Student: The target is a cyclophilin TM1367-like domain-containing protein from Thermoplasmata.

Target sequence: MDILCDVDGGISLKIRVREDATPTTEALLSALPFEGCASRWGDEVYFGAPFHTLLEEDARADMDVGEVAYWPDGDALALFFGKTPASIDDRPRAYSKCNVVGRMVSDPTILGAVRPGTRIRLSRL

Starting nanobody, numbered sequentially along the chain: QVQLVESGGGSVQAGGSLRLSCAASGVTLSNSNIGWFRQAPGKQREFVAAIFTIRSGPYYADSVKGRFTITRDNAKNTMYLQMDSLKPEDTAVYYCNANSQDSESEEKNYWGQGTQVTVSS

In silico complex, binder last:
């Protein structure tokens, strides 16, 4: 299932939710549509999620470029598009384990133009 | 120009305490994700502590939780790391980090030069 991510300023991305349902993917889809305010952490854009789930068995901190994950400690969704302050190589790395919910189908490097405080909206396609 | 300047490092016996400071100029720490990282010889840099703008709680690596405290003084534009109950495995160069949330430039991620902490048994 694909969902739409609109960022004010003309940025629009498709996110493909992972095919195997998890408590987190179910919570995400049930919460749509919702809005948040972008924050930056290196080559990561994150924003508040209006739900809470626990860490899942396949949670990890090491990400690939383009992955979308939920961070339980902060109740936030994160869009990874490059190195973060926690990275040890060229790959993204979250501060702590996150539940992966999907990946961006669109080119994630366009997120480099996202400024902190920008409105983000997630909705169904 | 953005500058982050660490101070307060040194040598201490195990069980002792140190307080690291990181004074910032050219970036406002109250509108930044802030943190401390460390690197011991021959090891990868590792996360120690952070404050993120999206949530209010400080966050700690498991190895330091309950012993270290990160704080921020907005009036002085300075962050601190209080390190108590120090152990020899805490020996490392400690770096402060700021990731600005109010920057028009493409560069948003800043590091200090580091301060050495040595804990002897």
């Amino acid at each position: 299932m694909d969902i739409l991510c609109d960022v004010d300023g003309g940025i629009s991305l498709k996110i493909r939710v992972r095919e195997d349902a998890t408590p987190t993917t179910e919570a995400l889809l049930s919460a749509l549509p919702f809005e948040g305010c972008a924050s930056r952490w290196g080559d990561e854009v994150y924003f508040g999620a209006p739900f809470h789930t626990l860490l899942e068995e396949d949670a990890r901190a090491d990400m690939d470029v383009g992955e979308v994950a939920y961070w339980p400690d902060g109740d936030a969704l994160a869009l990874f598009f490059g190195k973060t302050p926690a990275s040890i190589d060229d790959r993204p790395r979250a501060y702590s384990k996150c539940n992966v919910v999907g990946r961006m189908v669109s080119d994630p490097t366009i997120l480099g133009a996202v400024r902190p405080g920008t409105r983000i909206r997630l909705s169904r396609l | 120009q953005v500058q982050l300047v660490e101070s307060g490092g040194g040598s201490v016996q195990a069980g002792g305490s140190l307080r690291l400071s990181c004074a910032a100029s050219g970036v406002t720490l109250s509108n930044s994700n802030i943190g401390w990282f460390r690197q011991a010889p021959g090891k990868q840099r590792e996360f120690v502590a952070a404050i993120f703008t999206i949530r209010s709680g400080p966050y700690y690596a498991d190895s330091v939780k309950g012993r270290f405290t990160i704080t921020r003084d907005n009036a002085k534009n300075t962050m601190y790391l209080q390190m108590d109950s120090l152990k020899p495995e805490d020996t490392a160069v400690y770096y402060c980090n700021a990731n600005s949330q109010d920057s028009e430039s493409e560069e948003k991620n800043y590091w200090g030069q580091g301060t050495q902490v040595t804990v002897s048994s």

Tutor: Every structure and outcome here is a computed prediction, not a laboratory measurement.

Student: Binder Thr53 grazes target Ser39 and Tyr46, while binder Tyr59 rests against target Trp71, Asp73 and Tyr95. Could Thr53→Ser with Tyr59→Arg, both in CDR2, weaken the interaction?

Tutor: Yes, it is predicted to weaken. No reliable binding pose emerges, and neither mutation can be blamed individually.

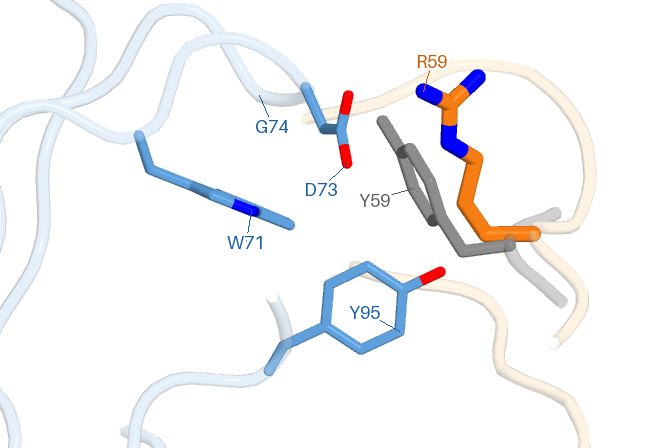
Tyr59→Arg near target Trp71, Asp73 and Tyr95, with the old side chain gray, the new one orange and target residues blue. Throughout, dashed lines are the polar contacts of just the one model drawn; some don't hold up in repeat predictions, and the text doesn't count them.

Student: CDR3's Asn99 touches target Trp41 and hydrogen-bonds to the Gly42 backbone. Does pairing Asn99→Leu with Tyr59→Arg gain or lose affinity?

Tutor: It likely loses affinity, again without a dependable pose. Arg59 is a shared suspect, but leucine also lacks asparagine's hydrogen-bonding group.

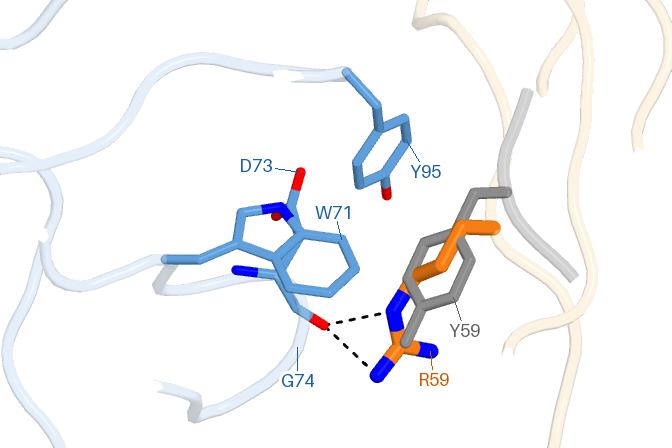
Tyr59→Arg beside target Trp71, Asp73 and Tyr95.

Student: In CDR3, Glu104 skims target Arg115 and Lys108 skims target Pro116. With Glu104→Arg and Lys108→Arg, would the binder hold more firmly?

Tutor: No, about as firmly in the model. Arg104 remains peripheral. Arg108 meets target Arg40 and Pro116, but sits near the positive charges of Arg40 and Arg115. Repulsion may offset gains such as binder Glu106's new salt bridge to Arg115. The starting design stays.

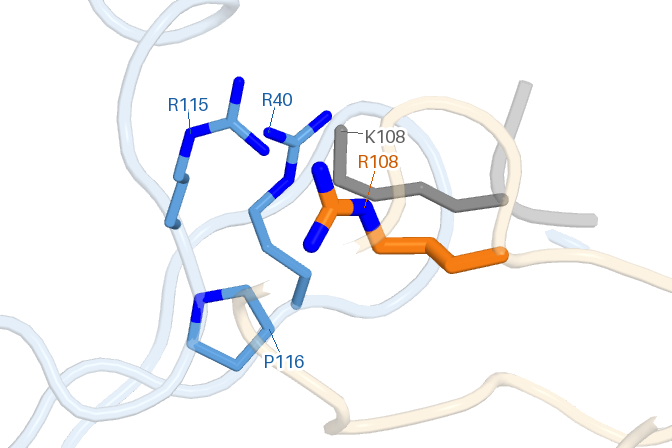
Lys108→Arg near target Arg40, Arg115 and Pro116.

Student: Could Tyr59→Ala, removing the ring from target Trp71, Asp73 and Tyr95, weaken the interaction?

Tutor: Unlikely; the prediction is that it strengthens it. Ala59 keeps only Tyr95, while binder Arg55 now reaches Trp71, perhaps using the freed space. This becomes the working design.

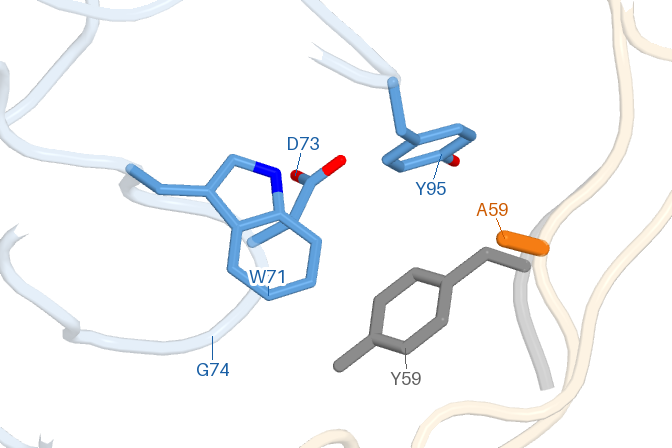
Tyr59→Ala beside target Trp71, Asp73 and Tyr95.

Student: CDR3's Asn97 lies against target Pro85. Is Asn97→Gly likely to gain or lose affinity?

Tutor: Likely to lose a great deal, with no trustworthy pose. Glycine removes the side chain facing the proline and may also loosen the base of the loop.

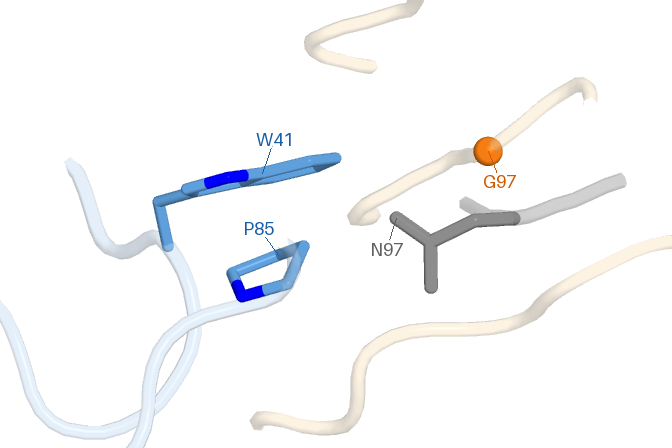
Asn97→Gly near target Trp41 and Pro85.

Student: Binder Glu104 only brushes target Arg115. Would Glu104→Tyr give a firmer hold?

Tutor: No, the predicted hold is weaker. Tyrosine also just brushes Arg115, so contacts don't explain it. Lost charge attraction is doubtful too, since the variant containing Arg104 held level.

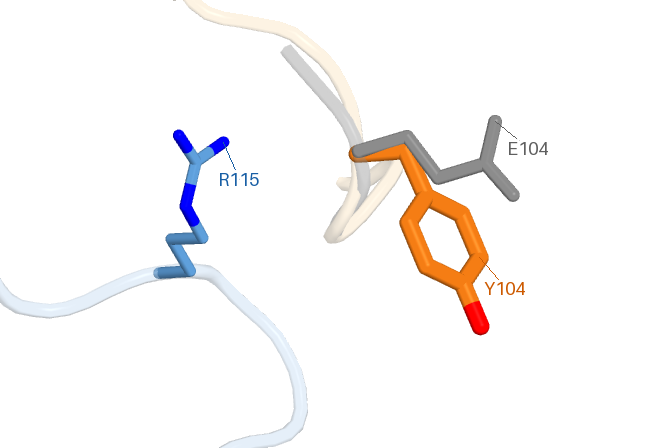
Glu104→Tyr near target Arg115.

Student: CDR3's Gln101 touches target Ser39 and Pro116 and hydrogen-bonds to the Arg40 backbone. Could Gln101→Trp weaken binding?

Tutor: Yes, it likely does. Tryptophan lies against Arg40 and Pro116 without that bond. The pose shifts, and binder Asn33 and Phe52 leave target Trp41, suggesting the ring is too bulky for the original fit.

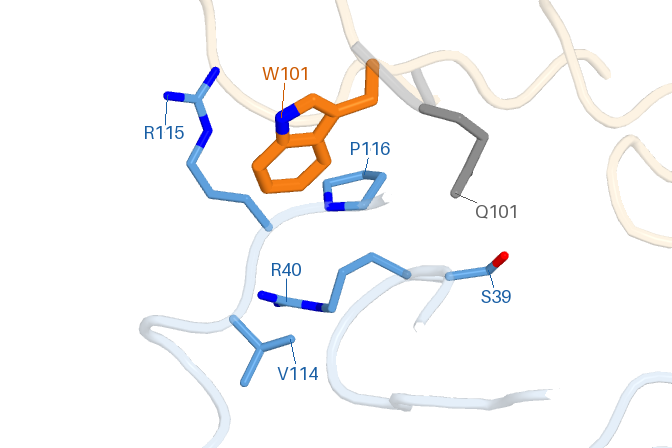
Gln101→Trp among target Ser39, Arg40, Arg115 and Pro116.

Student: Binder Asn99 contacts target Trp41 and the Gly42 backbone. How should Asn99→Ser affect affinity?

Tutor: It is expected to fall. Serine bonds to the target's Arg40 backbone instead, giving up both original partners. Asparagine seems to offer a useful combination of reach and polarity.

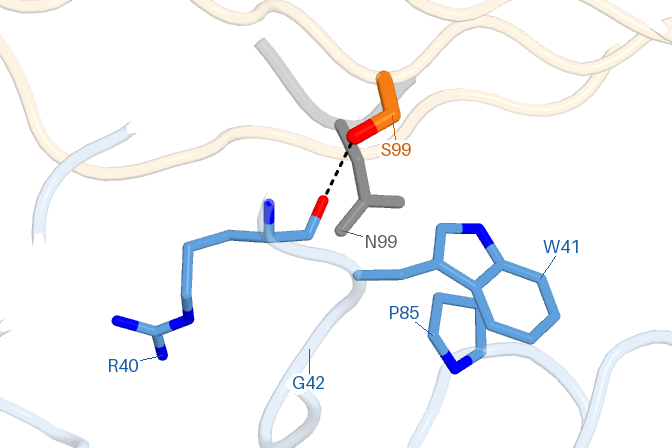
Asn99→Ser near target Arg40, Trp41 and Gly42.

Student: CDR2's Ile54 leans on target Tyr46. Would the binder grip more firmly with Ile54→Leu?

Tutor: Yes, far more firmly in the prediction. Leucine touches target Tyr46 and Phe47. Binder Thr53 gains hydrogen bonds to target Ser39 and Tyr46, and binder Arg55 forms a salt bridge with target Asp73. Branching farther from the backbone may let the loop settle against this aromatic surface. Leu54 joins Ala59 in the working design.

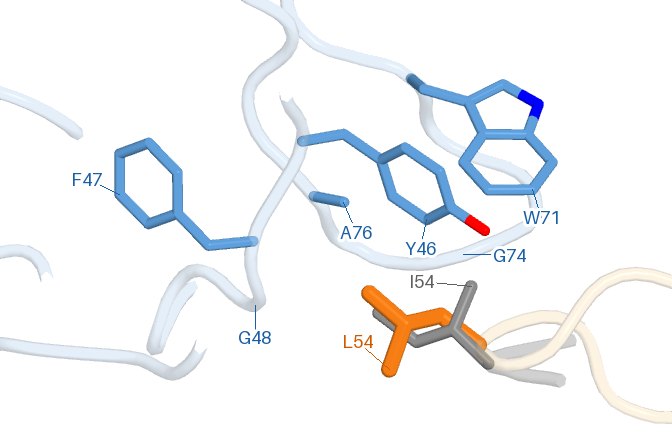
Ile54→Leu beside target Tyr46, Phe47 and Trp71.

Student: Binder Arg55 now touches target Trp71, forms that Asp73 salt bridge and hydrogen-bonds to target Tyr95. Binder Lys108 has no persistent contact. Could Arg55→Lys with Lys108→Tyr weaken the interaction?

Tutor: Unlikely; the modelled interaction strengthens. Lys55 stays against Trp71 and Asp73, though without those polar bonds, while Tyr108 meets target Arg40. A neutral ring plausibly suits that positive patch better than lysine, but the credit can't be divided. Both mutations carry forward.

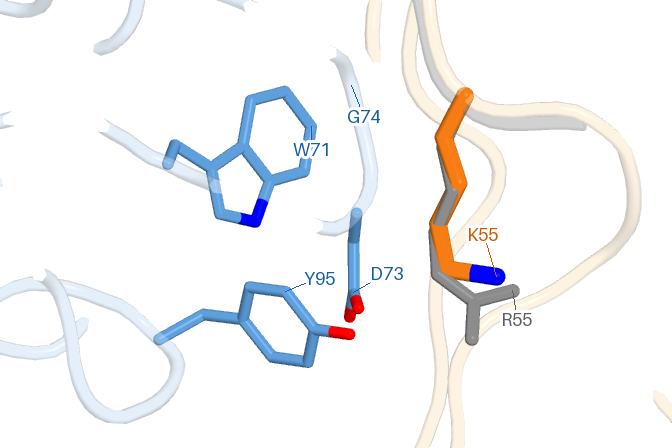
Arg55→Lys beside target Trp71, Asp73 and Tyr95.

Student: CDR1's Asn33 touches target Trp41 and hydrogen-bonds to Tyr46 and the Arg40 backbone. Does Asn33→Asp gain or lose affinity?

Tutor: Likely neither. Aspartate keeps Trp41 and the Tyr46 bond, but the Arg40 bond goes, as expected without an amide donor. Binder Thr53's hydrogen bonds go too, so these links appear dispensable here. The working design keeps Asn33.

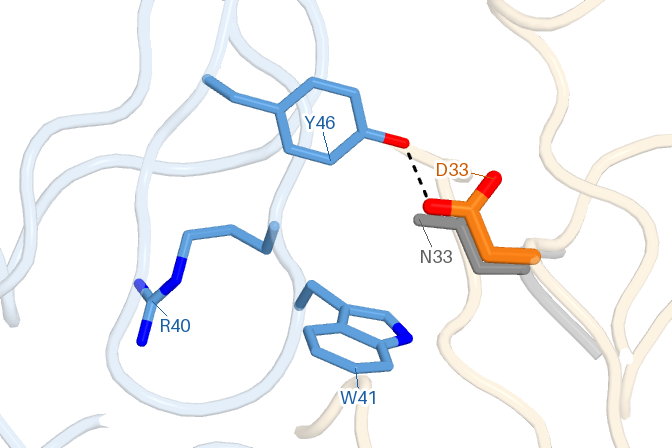
Asn33→Asp near target Arg40, Trp41 and Tyr46.

Student: CDR2's Phe52 nestles among target Trp41, Trp71 and Tyr95. Would Phe52→Thr hold more firmly?

Tutor: No, the computed hold is much weaker. Threonine retains only Trp71, and binder Asn33 also loses Trp41. A small polar side chain probably cannot span this aromatic cluster.

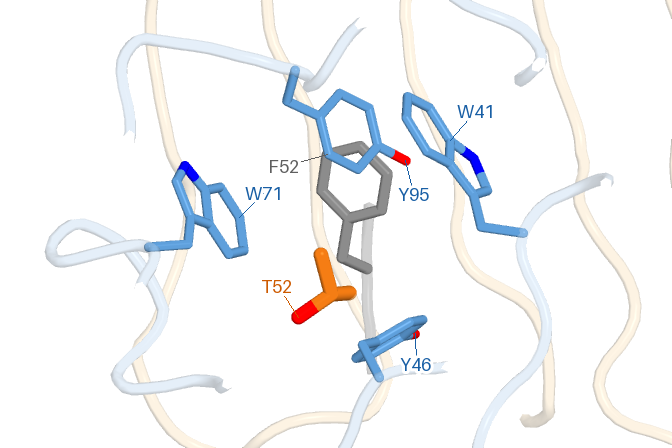
Phe52→Thr among target Trp41, Tyr46, Trp71 and Tyr95.

Student: CDR3's Glu107 has no lasting target contact. Could Glu107→Lys weaken binding?

Tutor: Unlikely; it should stay similar. Lysine finds no steady partner either, which probably explains the tolerance for reversed charge. Glu107 remains.

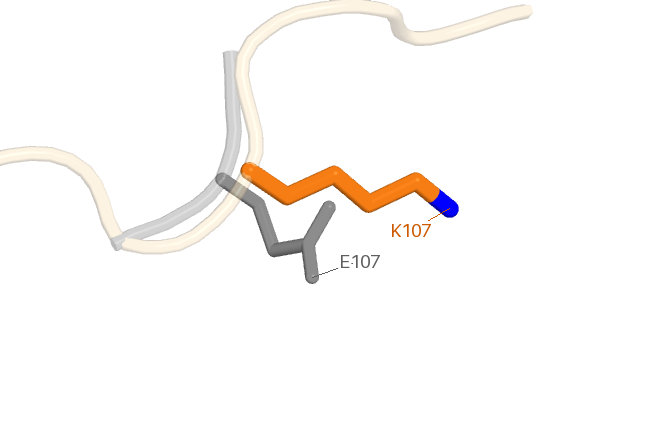
Glu107→Lys, with no target residue close enough to draw.

Student: Binder Lys55 touches target Trp71 and Asp73, binder Asn97 touches Pro85, and binder Gln101 meets Ser39, Pro116 and the Arg40 backbone. What happens to affinity with Lys55→Tyr, Asn97→Val and Gln101→Leu?

Tutor: A large loss is predicted. The pose moves, leaving Tyr55 at target Gly74, Val97 at Trp41 and Leu101 at Ser39. Losing the positive charge near Asp73 or the backbone hydrogen bond could contribute, but no single cause is isolated.

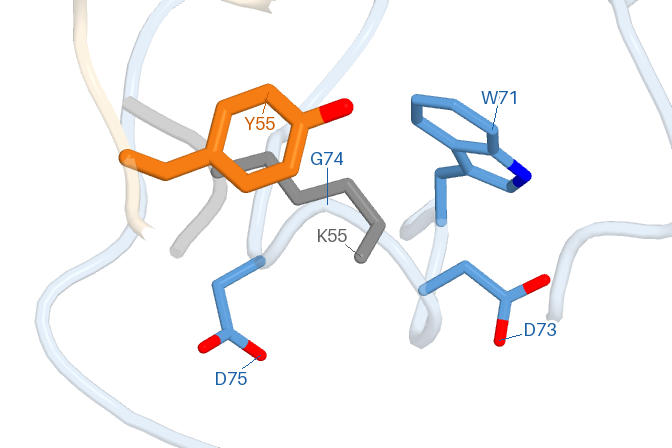
Lys55→Tyr near target Trp71, Asp73, Gly74 and Asp75, with the old binder laid onto the new pose.

Student: Binder Asn33 contacts target Arg40, Trp41 and Tyr46, binder Ala59 touches Tyr95, and CDR3's Ser100 grazes Pro116. Would Asn33→Asp, Ala59→Tyr and Ser100→Pro together tighten the hold?

Tutor: Yes, it is predicted to tighten. Asp33 keeps Trp41 and Tyr46, Tyr59 regains Trp71 and Asp73, and Pro100 still only grazes Pro116. Binder Lys55 gains a salt bridge to target Asp75, although Leu54 loses target Phe47 and Thr53 loses its hydrogen bonds. Proline may stiffen CDR3, and tyrosine may fit better with its neighbors changed, but neither is tested alone here. All three enter the working design.

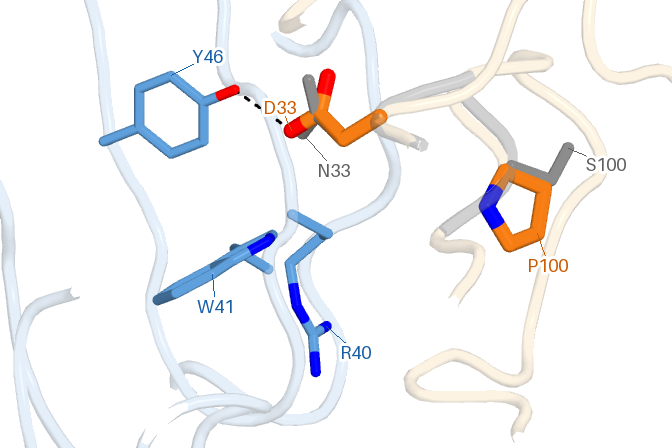
Asn33→Asp and Ser100→Pro, with target Arg40, Trp41 and Tyr46.

Student: Binder Tyr59 spans target Trp71, Asp73 and Tyr95, binder Asn97 meets Pro85, and binder Pro100 skims Pro116. Could Tyr59→His, Asn97→Tyr and Pro100→Trp weaken the interaction?

Tutor: Yes, severely in the model. His59 keeps only Asp73, Tyr97 touches Trp41 and Pro85, and Trp100 has no stable partner. Binder Arg45 loses its bonds to the target's Pro85 and Ser87 backbone, and Lys55 loses its salt bridge. Crowding near Pro85 is one possible cause among several.

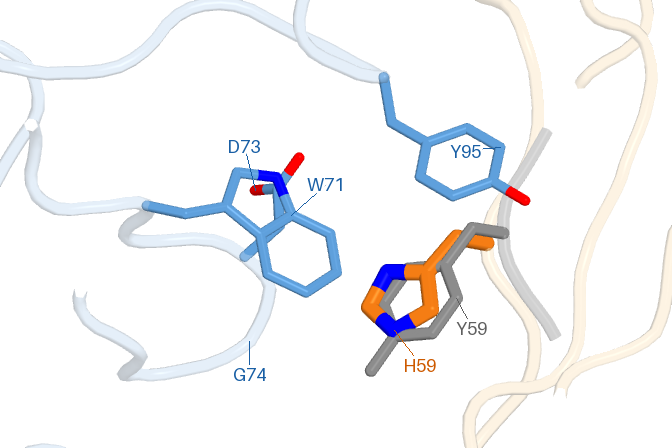
Tyr59→His beside target Trp71, Asp73 and Tyr95.

Student: With binder Asn97 against target Pro85, is Asn97→Asp likely to gain or lose affinity?

Tutor: Likely to lose it. Aspartate scarcely reaches Pro85, and binder Gln101 and Ser105 lose target Pro116. Its size is nearly the same, so charge beside a nonpolar ring, or the missing amide donor, may unsettle CDR3.

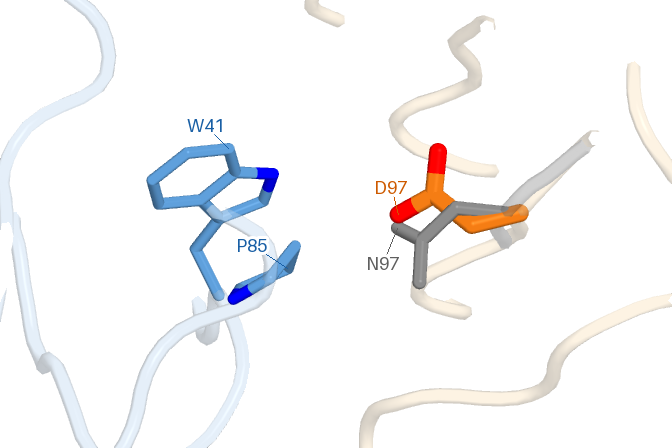
Asn97→Asp near target Trp41 and Pro85.

Student: Which design comes out best overall?

Tutor: The one carrying Asn33→Asp, Ile54→Leu, Arg55→Lys, Ser100→Pro and Lys108→Tyr, with Tyr59 restored. It has a confidently modelled interface and is predicted to bind far better than the start.

Its sequence: QVQLVESGGGSVQAGGSLRLSCAASGVTLSNSDIGWFRQAPGKQREFVAAIFTLKSGPYYADSVKGRFTITRDNAKNTMYLQMDSLKPEDTAVYYCNANPQDSESEEYNYWGQGTQVTVSS

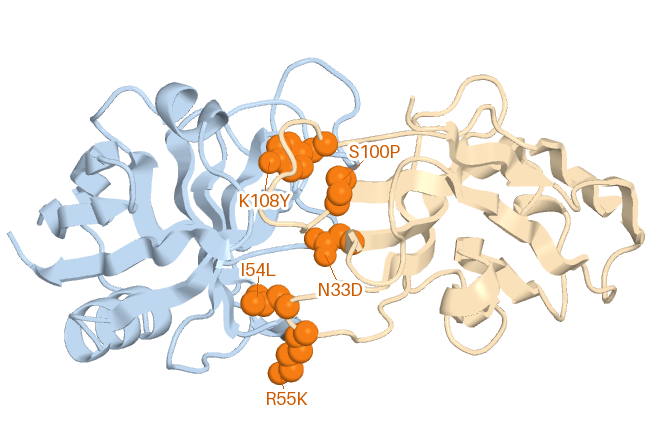
The whole final complex, with the target pale blue, the binder pale orange and side chains that differ from the start as orange spheres.

Student: What does this target want from a binder?

Tutor: The predictions favor aromatic and hydrophobic cover for its exposed rings: binder Phe52 across target Trp41, Trp71 and Tyr95, and Leu54 against Tyr46, the clearest gain from one mutation. Binder position 59 depends on context, with alanine favored early and tyrosine present in the best design.

They also favor neutral amides at binder Asn97, Asn99 and Gln101, which meet target Pro85 and the backbone at Gly42 and Arg40. Binder position 33 accepts asparagine or aspartate for bonding to Tyr46.

The best design places positive Lys55 by target Asp73 and Asp75, and Glu106 and neutral Tyr108 by target Arg115 and Arg40, though these contributions aren't isolated. Its framework Phe37, Arg45 and Trp111 engage the target's Pro85 loop, but their replacement is untested.

The predictions argue against swapping Phe52 for a small polar residue, putting glycine or aspartate at 97, shortening Asn99, or placing bulky rings at 101 or 104. Arginine at 59 remains suspect, while reversing the charge at 107 offers no predicted benefit.